The binder covers a broad face of the SAF domain protein from Tissierellia: the edge of a β-strand, a hydrophobic patch beside the N-terminal helix, and a glycine-rich loop with basic residues nearby.

Target sequence: MLTMNGKLNELAEQGKYIKVAIVGAGKMGKGLINQMSRIKGMSPSLVVNRNIEKAVDAFLSAGIGQEDIVISNSLNKINYYLEKGKYIASEGYGHSNKG

The starting design is a 91-residue minibinder: SPKTFHFAEVVTPETTPEALADVFYRAAVRALRGEPPRVVLIDEDDEDFPPDDFEQQAEAAGLSAERMSDESFDAVLENLPPELAEYLESQ

Structure prediction before any mutation:
């Protein structure tokens, strides 16, 4: 939309981004990740899926390099890497990965 | 410091471009106020949905216990600083 594009361009001019987390990596989620990765002022920064391979594949399919993808289920590490501008794939906070 | 995700929206094939634009417009207005925005999109049409412990997984995505509500967005919108409102009008 014209109003949204104007605000996103303004953010990008200030070096700012809306960081987006996507819960679910179905058809809609993957398509949105791909589109948002190409829009100024936006970043698809976190994908959450109990199938970690699908979360990673969502980033790869959008053209994000594997070296820029971090896998983590730790809230503290997720927040740390979000601030560093990395792309995080997660199964979720502290659940099946407590071992 | 960690950022709290402030807006959540369920997305489906019937989600209009206008609805997503509204969510991101509101997030952008908040970011211009100086609070870095985060948005959570939920794709429930996924055979692996919901993740186990969805509330805890939503917290890992930066949601607080109240993050699934639109109410905090409305409060922010109602209190737009005058300089931001004037800036928006100049665009």
């Amino acid at each position: 939309m014209l109003t949204m594009n104007g605000k996103l361009n303004e953010l990008a001019e200030q070096g700012k981004y809306i960081k987006v987390a996507i819960v679910g990596a179905g058809k809609m989620g993957k398509g949105l990740i791909n589109q948002m990765s190409r829009i100024k002022g936006m970043s698809p920064s976190l994908v959450v899926n109990r199938n970690i391979e699908k979360a990673v594949d969502a980033f790869l399919s959008a053209g994000i390099g594997q070296e820029d993808i971090v896998i983590s289920n730790s809230l503290n590490k997720i927040n740390y890497y979000l601030e560093k501008g990395k792309y995080i794939a997660s199964e979720g906070y502290g659940h099946s990965n407590k071992g | 410091s960690p950022k709290t995700f402030h807006f959540a929206e369920v997305v489906t094939p019937e989600t209009t471009p206008e609805a997503l634009a509204d969510v991101f417009y509101r997030a952008a207005v908040r970011a211009l106020r100086g609070e870095p925005p985060r948005v959570v999109l939920i794709d429930e049409d996924d055979e692996d949905f919901p993740p186990d412990d969805f509330e805890q997984q939503a917290e890992a995505a930066g949601l607080s216990a109240e993050r699934m509500s639109d109410e905090s967005f409305d409060a922010v919108l109602e209190n737009l600083p005058p300089e931001l409102a004037e800036y928006l009008e100049s665009q």

Binder V39, L41 and D43 pair their backbone with target K19, A21 and V23. Binder F24, on the first helix, rests against target M4, I18, V20, M36 and M42. Binder D43 and D46 hydrogen-bond to the glycine-rich loop, while D46 and D48 form salt bridges with target K54. All structures and effects described here are computed, and real binding may differ. Every mutation is in the binder, and each mutant is compared with the current lead, initially the starting design.

## Mutant 1: P50D+Q56Y

P50D+Q56Y is expected to reduce affinity sharply. Originally, the loop proline only grazes target R50, and the helical glutamine grazes target Y93. Aspartate looks a sensible partner for arginine, but the mutant has no reliably placed complex, so its contacts cannot explain the loss.

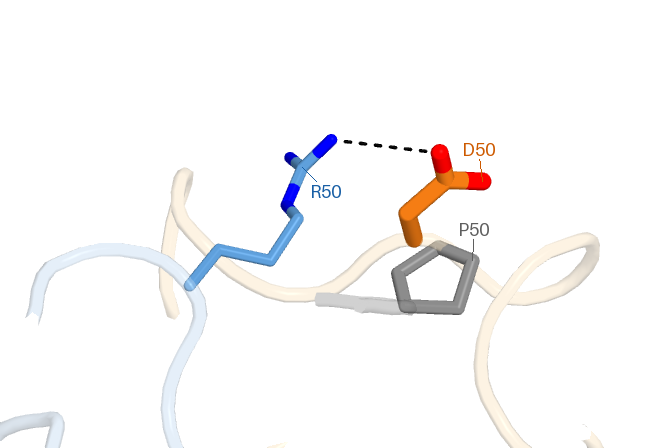
P50D near target R50, with the old side chain gray, the new one orange and target residues blue. Each close-up shows one of several predicted models, with close polar atoms joined by dashes; the text goes by what most predictions agree on, which may be fewer bonds.

## Mutant 2: P37V+P50D+Q56Y

P37V+P50D+Q56Y is expected to enhance affinity, and becomes the current lead. Y56 lies against target H95, and binder D53 gains a salt bridge to target R50, although neither V37 nor D50 holds a steady contact. Only P37V separates this from mutant 1. Valine suits a β-strand better than proline, so it may steady the binder's pairing strand.

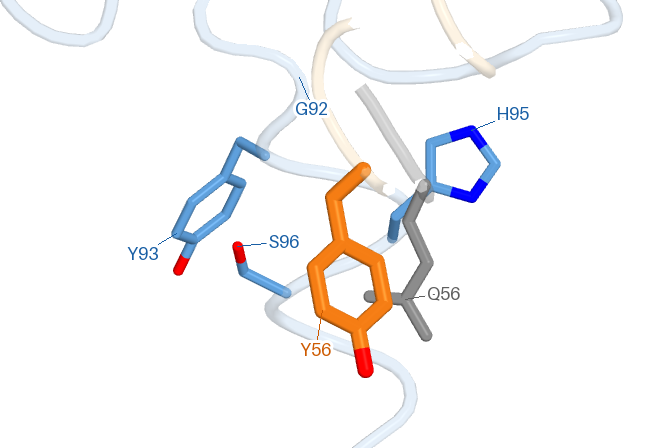
Q56Y with target G92, Y93, H95 and S96.

## Mutant 3: T12F+V39L+L41M

A large reduction in affinity is expected from T12F+V39L+L41M. Both strand positions keep their backbone bonds and hydrophobic partners, and M41 adds target L32. However, F12 finds no steady partner, and neighbouring V11 loses target M28 and L32. The larger side chains may disturb a close fit.

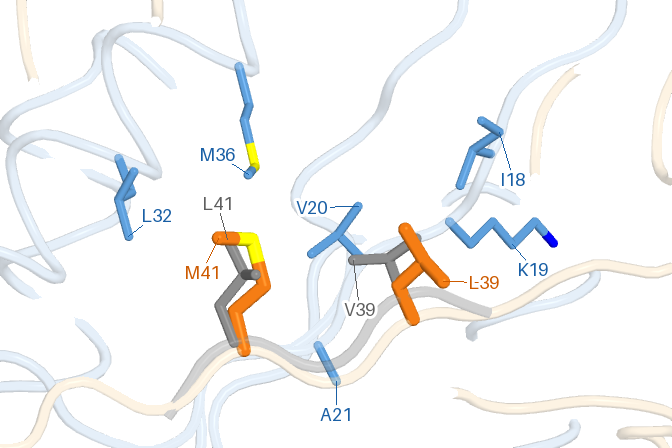
L41M and V39L with target I18, K19, V20, A21, L32 and M36.

## Mutant 4: A21E+E47R

A21E+E47R is expected to reduce affinity greatly. Binder position 21 still only brushes target M4, while position 47 trades a faint contact with target K54 for one with V23. Binder D43 and D46 lose hydrogen bonds to the target's G26 and A25 backbone. An arginine may unsettle this acidic loop, though a charge beside methionine could also contribute.

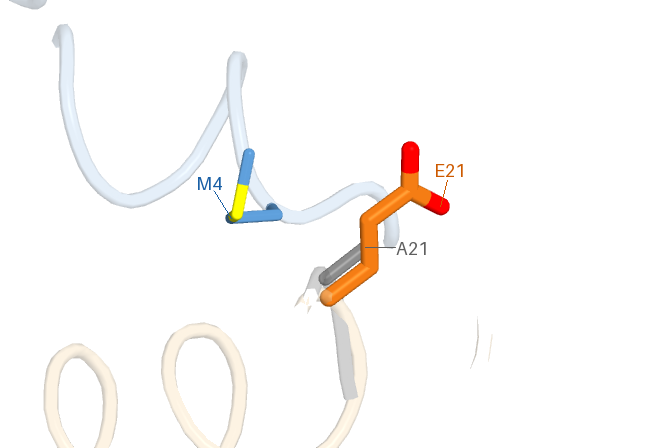
A21E beside target M4.

## Mutant 5: L32A+F73R+Y87W

With L32A+F73R+Y87W, affinity is expected to stay about the same, and the lead is unchanged. Alanine gives up the leucine's close fit against target K7, E10 and L11. W87 reaches target M28, G31, L32 and Q35, where tyrosine had no steady contact, and position 73 stays off the interface. Gains and losses may cancel.

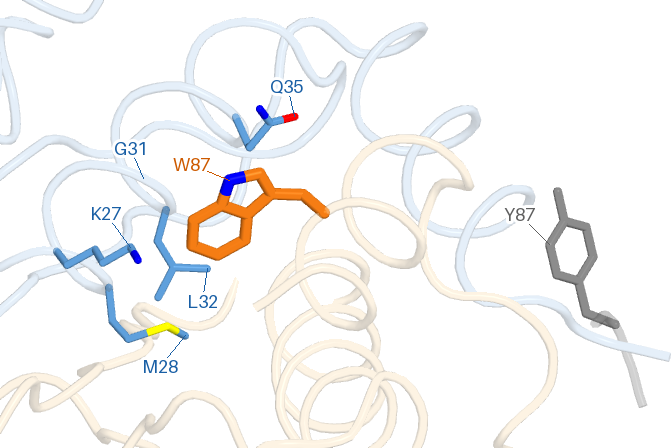
Y87W with target K27, M28, G31, L32 and Q35, the old binder superposed on the new pose.

## Mutant 6: L32A+R38V+F73R

L32A+R38V+F73R is expected to reduce affinity severely. No dependable binding pose emerges, so the new contacts are unknown. The lead's R38 lightly touches target K19, A21, L46, N79 and L82. Comparison with mutant 5 suggests that valine here, the absence of W87, or both account for the difference.

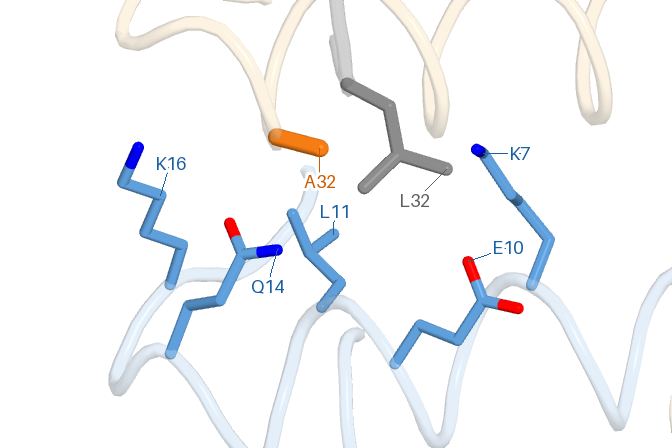
L32A with target K7, E10, L11, Q14 and K16.

## Mutant 7: A27E+A31S+L88E

For A27E+A31S+L88E, the expectation is a steep reduction in affinity. In the lead, the two alanines sit against target I18 and L11, and L88 has no steady target contact. Polar replacements plausibly suit those greasy surfaces poorly, but the mutant's placement is too uncertain to show this.

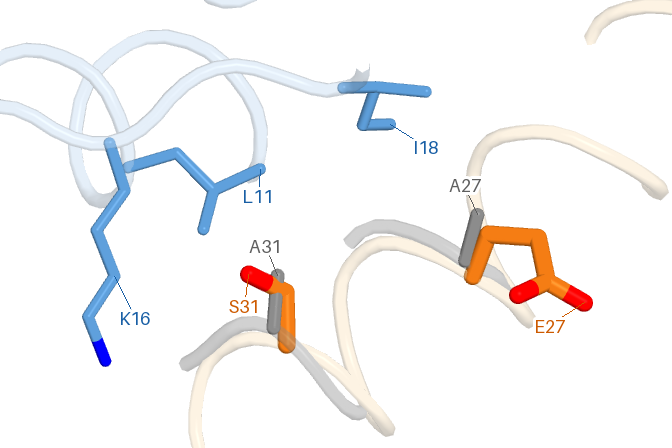
A31S and A27E with target L11, K16 and I18.

## Mutant 8: N79E

N79E is expected to enhance affinity and is carried forward. The asparagine, on the binder's third helix, has no steady target contact, and the glutamate only skims target M4 and N5. Elsewhere, binder R38 gains target A21 and F54 gains target V23, while Y56 loses target H95. The benefit may be indirect, perhaps through glutamate's greater helix propensity.

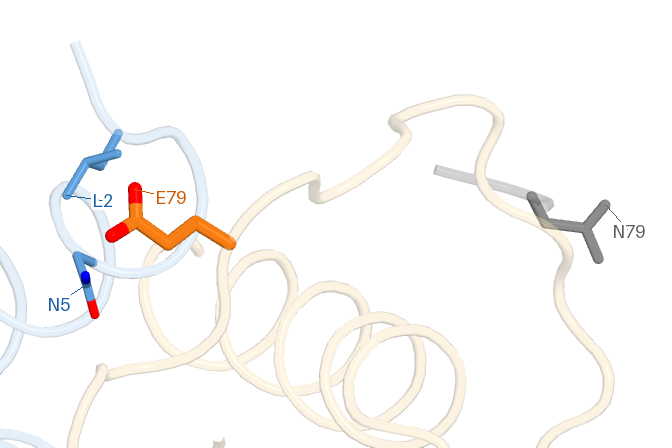
N79E with target L2 and N5, the old binder superposed on the new pose.

## Mutant 9: T4I+L84Q

Enhanced affinity is expected for T4I+L84Q, which takes over as the current lead. Neither new residue steadily touches the target, and position 84 loses its glancing contacts with target L32, Q35 and I39. Binder A21 settles against target M4 and I42 against target V23, while the R38 and F54 contacts just gained disappear. These exchanges offer no clear explanation.

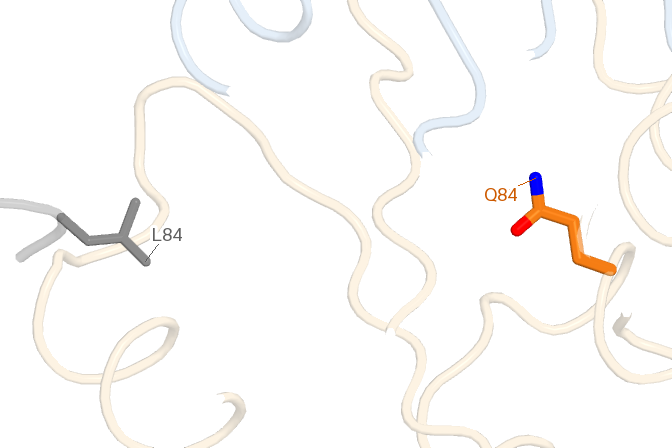
L84Q, with the old binder superposed on the new pose and no target residue close enough to draw.

## Mutant 10: E9M+L32A+V76L

E9M+L32A+V76L is expected to reduce affinity. Binder positions 9 and 76 are off the interface before and after. A32 merely brushes target L11, Q14 and K16, where leucine leaned on K7, E10 and L11. That is the visible loss, but a change within the binder's own fold could matter as much.

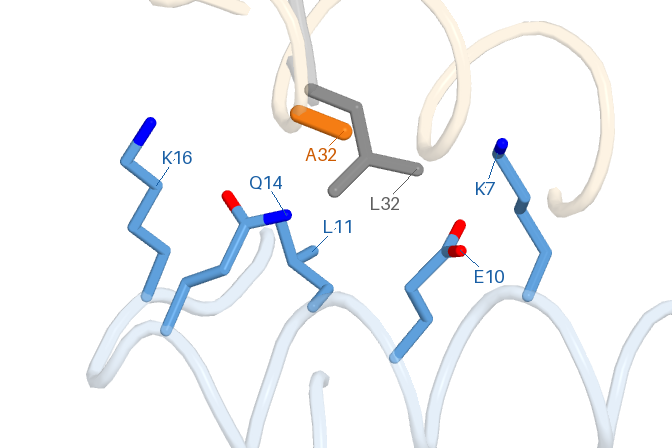
L32A with target K7, E10, L11, Q14 and K16.

## Mutant 11: D22R+R38Y+D53L

D22R+R38Y+D53L is expected to reduce affinity substantially. Y38 fits against target K19 and L82 more closely than arginine did, and position 22 remains out of contact. L53 cannot keep the aspartate's salt bridge to target R50, and binder A60 loses target V48 and G92. Removing the charge pair is a plausible cause, though it is not isolated.

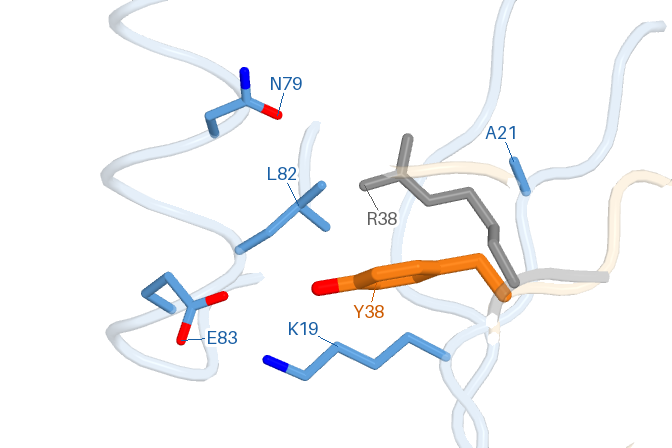
R38Y with target K19, A21, N79, L82 and E83.

## Mutant 12: D22M+D43N+Y56W

Affinity is expected to fall with D22M+D43N+Y56W. N43 keeps the strand pairing, but its other hydrogen bonds move from the backbone of target G26 and G29 to V23 and G24. Binder D46 also loses its bonds to target A25 and N49. Backbone amides in glycine-rich loops often cradle anions, which may favor aspartate. Position 56 shifts from target K98 to E91, G92 and Y93, and M22 makes no steady contact.

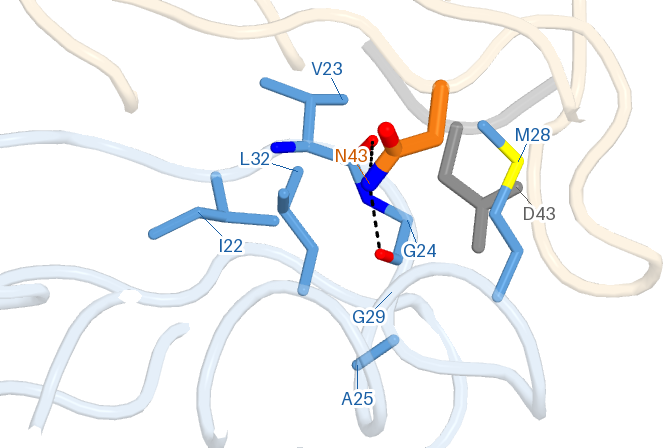
D43N with target I22, V23, G24, A25, M28, G29 and L32.

## Mutant 13: Q57Y+A65K+E89R

Q57Y+A65K+E89R is expected to enhance affinity, making it the current lead. Y57 keeps the glutamine's contacts with target V23 and V48 and adds R50. An aromatic ring suits both valines and the flat face of an arginine. Binder F49 also gains target V23, and Y56 gains target G92. With K65 and R89 off the interface, tyrosine is the likeliest contributor, though it is not tested alone.

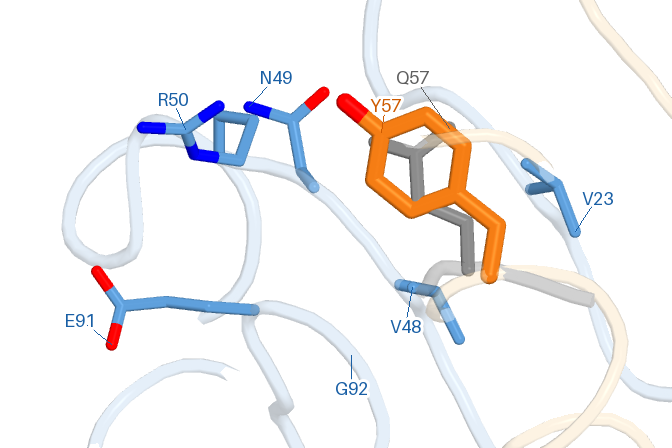
Q57Y with target V23, V48, N49, R50, E91 and G92.

## Mutant 14: Y25K+D46K

Y25K+D46K is expected to bring a major reduction in affinity. Y25 covered target T3, M4 and K7, whereas lysine scarcely reaches K7. K46 loses everything the aspartate held: the fit against target G24, A25 and G26, the hydrogen bond to A25, and the salt bridge to K54. Both mutations put positive charge near target lysines, so repulsion may compound the losses.

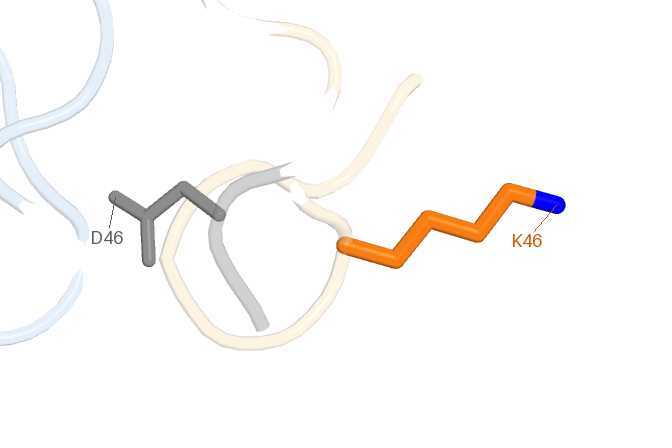
D46K, with the old binder superposed on the new pose and no target residue close enough to draw.

## Mutant 15: E9M+L32A

E9M+L32A is expected to enhance affinity and is adopted as the current lead. M9 has no steady target contact, and A32 only grazes target E10, L11, Q14 and K16, so the contacts do not explain the gain. The leucine's packing appears dispensable here. Mutant 10 carried the same pair, which suggests that V76L hurt there, although the lead has also changed since.

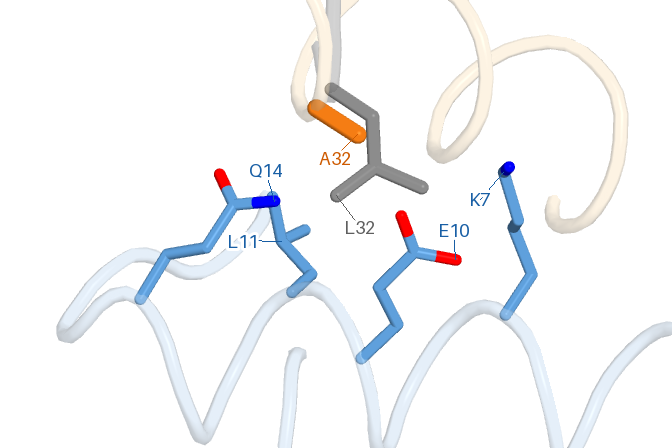
L32A with target K7, E10, L11 and Q14.

## Mutant 16: E47D

No appreciable change in affinity is expected from E47D, and it is not kept. Both acids make only slight contact with target K54. With the charge preserved, side-chain length seems to matter little at this peripheral position.

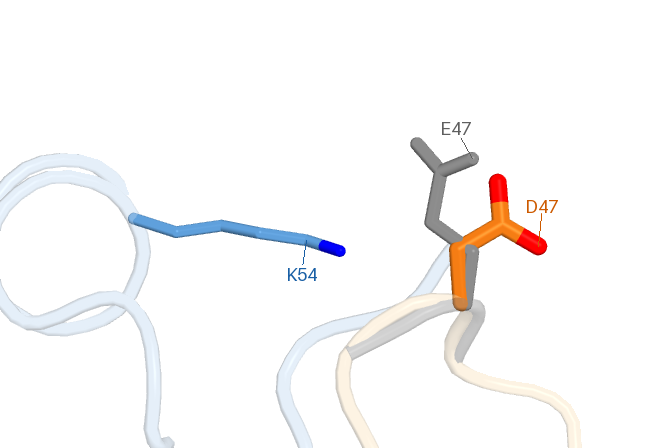
E47D beside target K54.

## Mutant 17: A21M+A28V+V39F

A21M+A28V+V39F is expected to reduce affinity. M21 adds target M1, and V28 adds target L8 and I18, but F39 loses the valine's contact with target I18. Binder F24, Y25 and A27 also lose target V20, K7 and I18, respectively. The extra bulk may push the binder's first helix away from its seat.

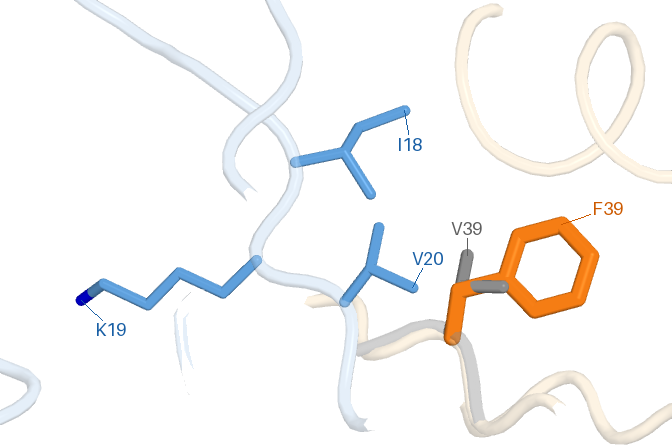
V39F with target I18, K19 and V20.

## Mutant 18: A21E+L41V+I42V

Reduced affinity is expected with A21E+L41V+I42V. E21 still lies against target M4, and V41 retains its backbone bonds. However, V41 no longer reaches target V20 or M36, and V42 has only a light touch on target V23. The shorter side chains probably leave this surface underfilled, though the glutamate may share the cost.

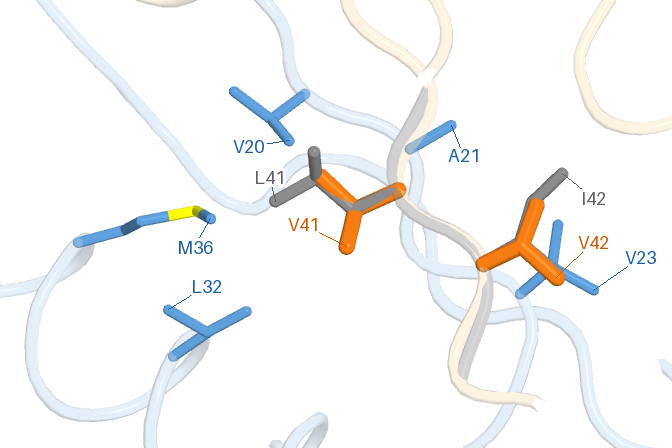
L41V and I42V with target V20, A21, V23, L32 and M36.

## Mutant 19: R38M

R38M is expected to leave affinity essentially unchanged, so the lead stands. Methionine nestles against target A21 and L82, which arginine only brushed. Neither this closer fit nor removing a positive charge near target K19 brings a clear predicted benefit.

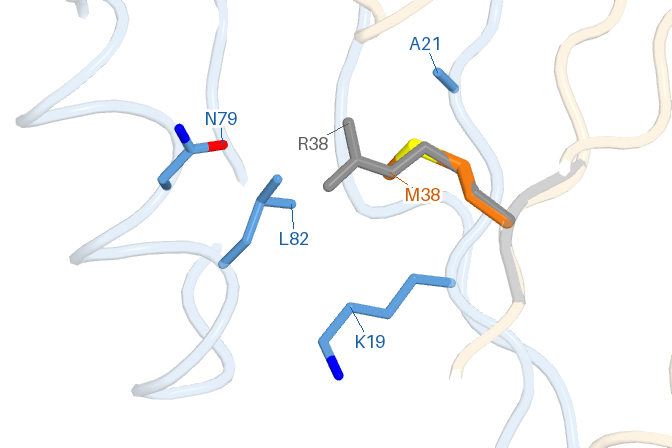
R38M with target K19, A21, N79 and L82.

## What the target asks of a binder

The best design is mutant 15, carrying T4I+E9M+L32A+P37V+P50D+Q56Y+Q57Y+A65K+N79E+L84Q+E89R. Its interface is modelled with confidence, and its predicted affinity is far above that of the starting design.

Final sequence: SPKIFHFAMVVTPETTPEALADVFYRAAVRAARGEPVRVVLIDEDDEDFDPDDFEYYAEAAGLSKERMSDESFDAVLEELPPEQAEYLRSQ

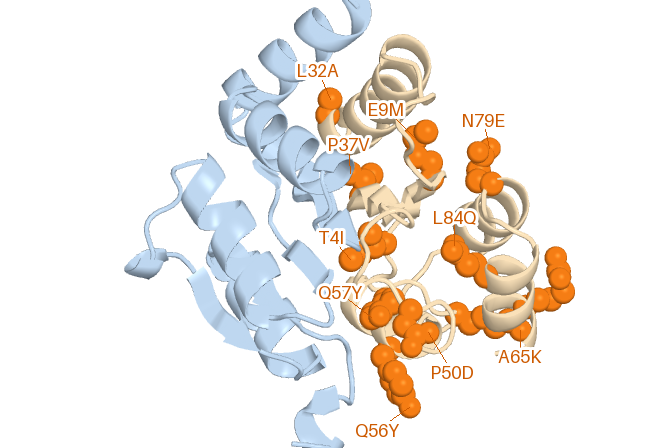
The final complex, with the target pale blue, the binder pale orange and side chains that differ from the start shown as orange spheres.

The predictions favor a binder strand paired along target K19 to V23, with valine at binder positions 37 and 39, leucine at 41 and isoleucine at 42. Beside it, the first helix presents F24 and Y25 to the surface around target M4, with small alanines at 21, 27, 28 and 31.

They also favor an acidic stretch: binder D43 and D46 for the glycine-rich loop, D46 and D48 for target K54, and D50 and D53 for target R50. In the final model, binder Y57 covers target V23, V48 and R50, and Y56 meets target G92, Y93 and H95. Binder position 32 can be small, 38 accepts arginine or methionine, and 47 takes either acid.

The changes to avoid, on these predictions, are neutralizing or reversing the binder's acids, resizing its hydrophobic strand residues, and putting bulky or polar groups in place of those small helix positions. Most of this evidence comes from combined mutations, so it supports these patterns more firmly than any single substitution.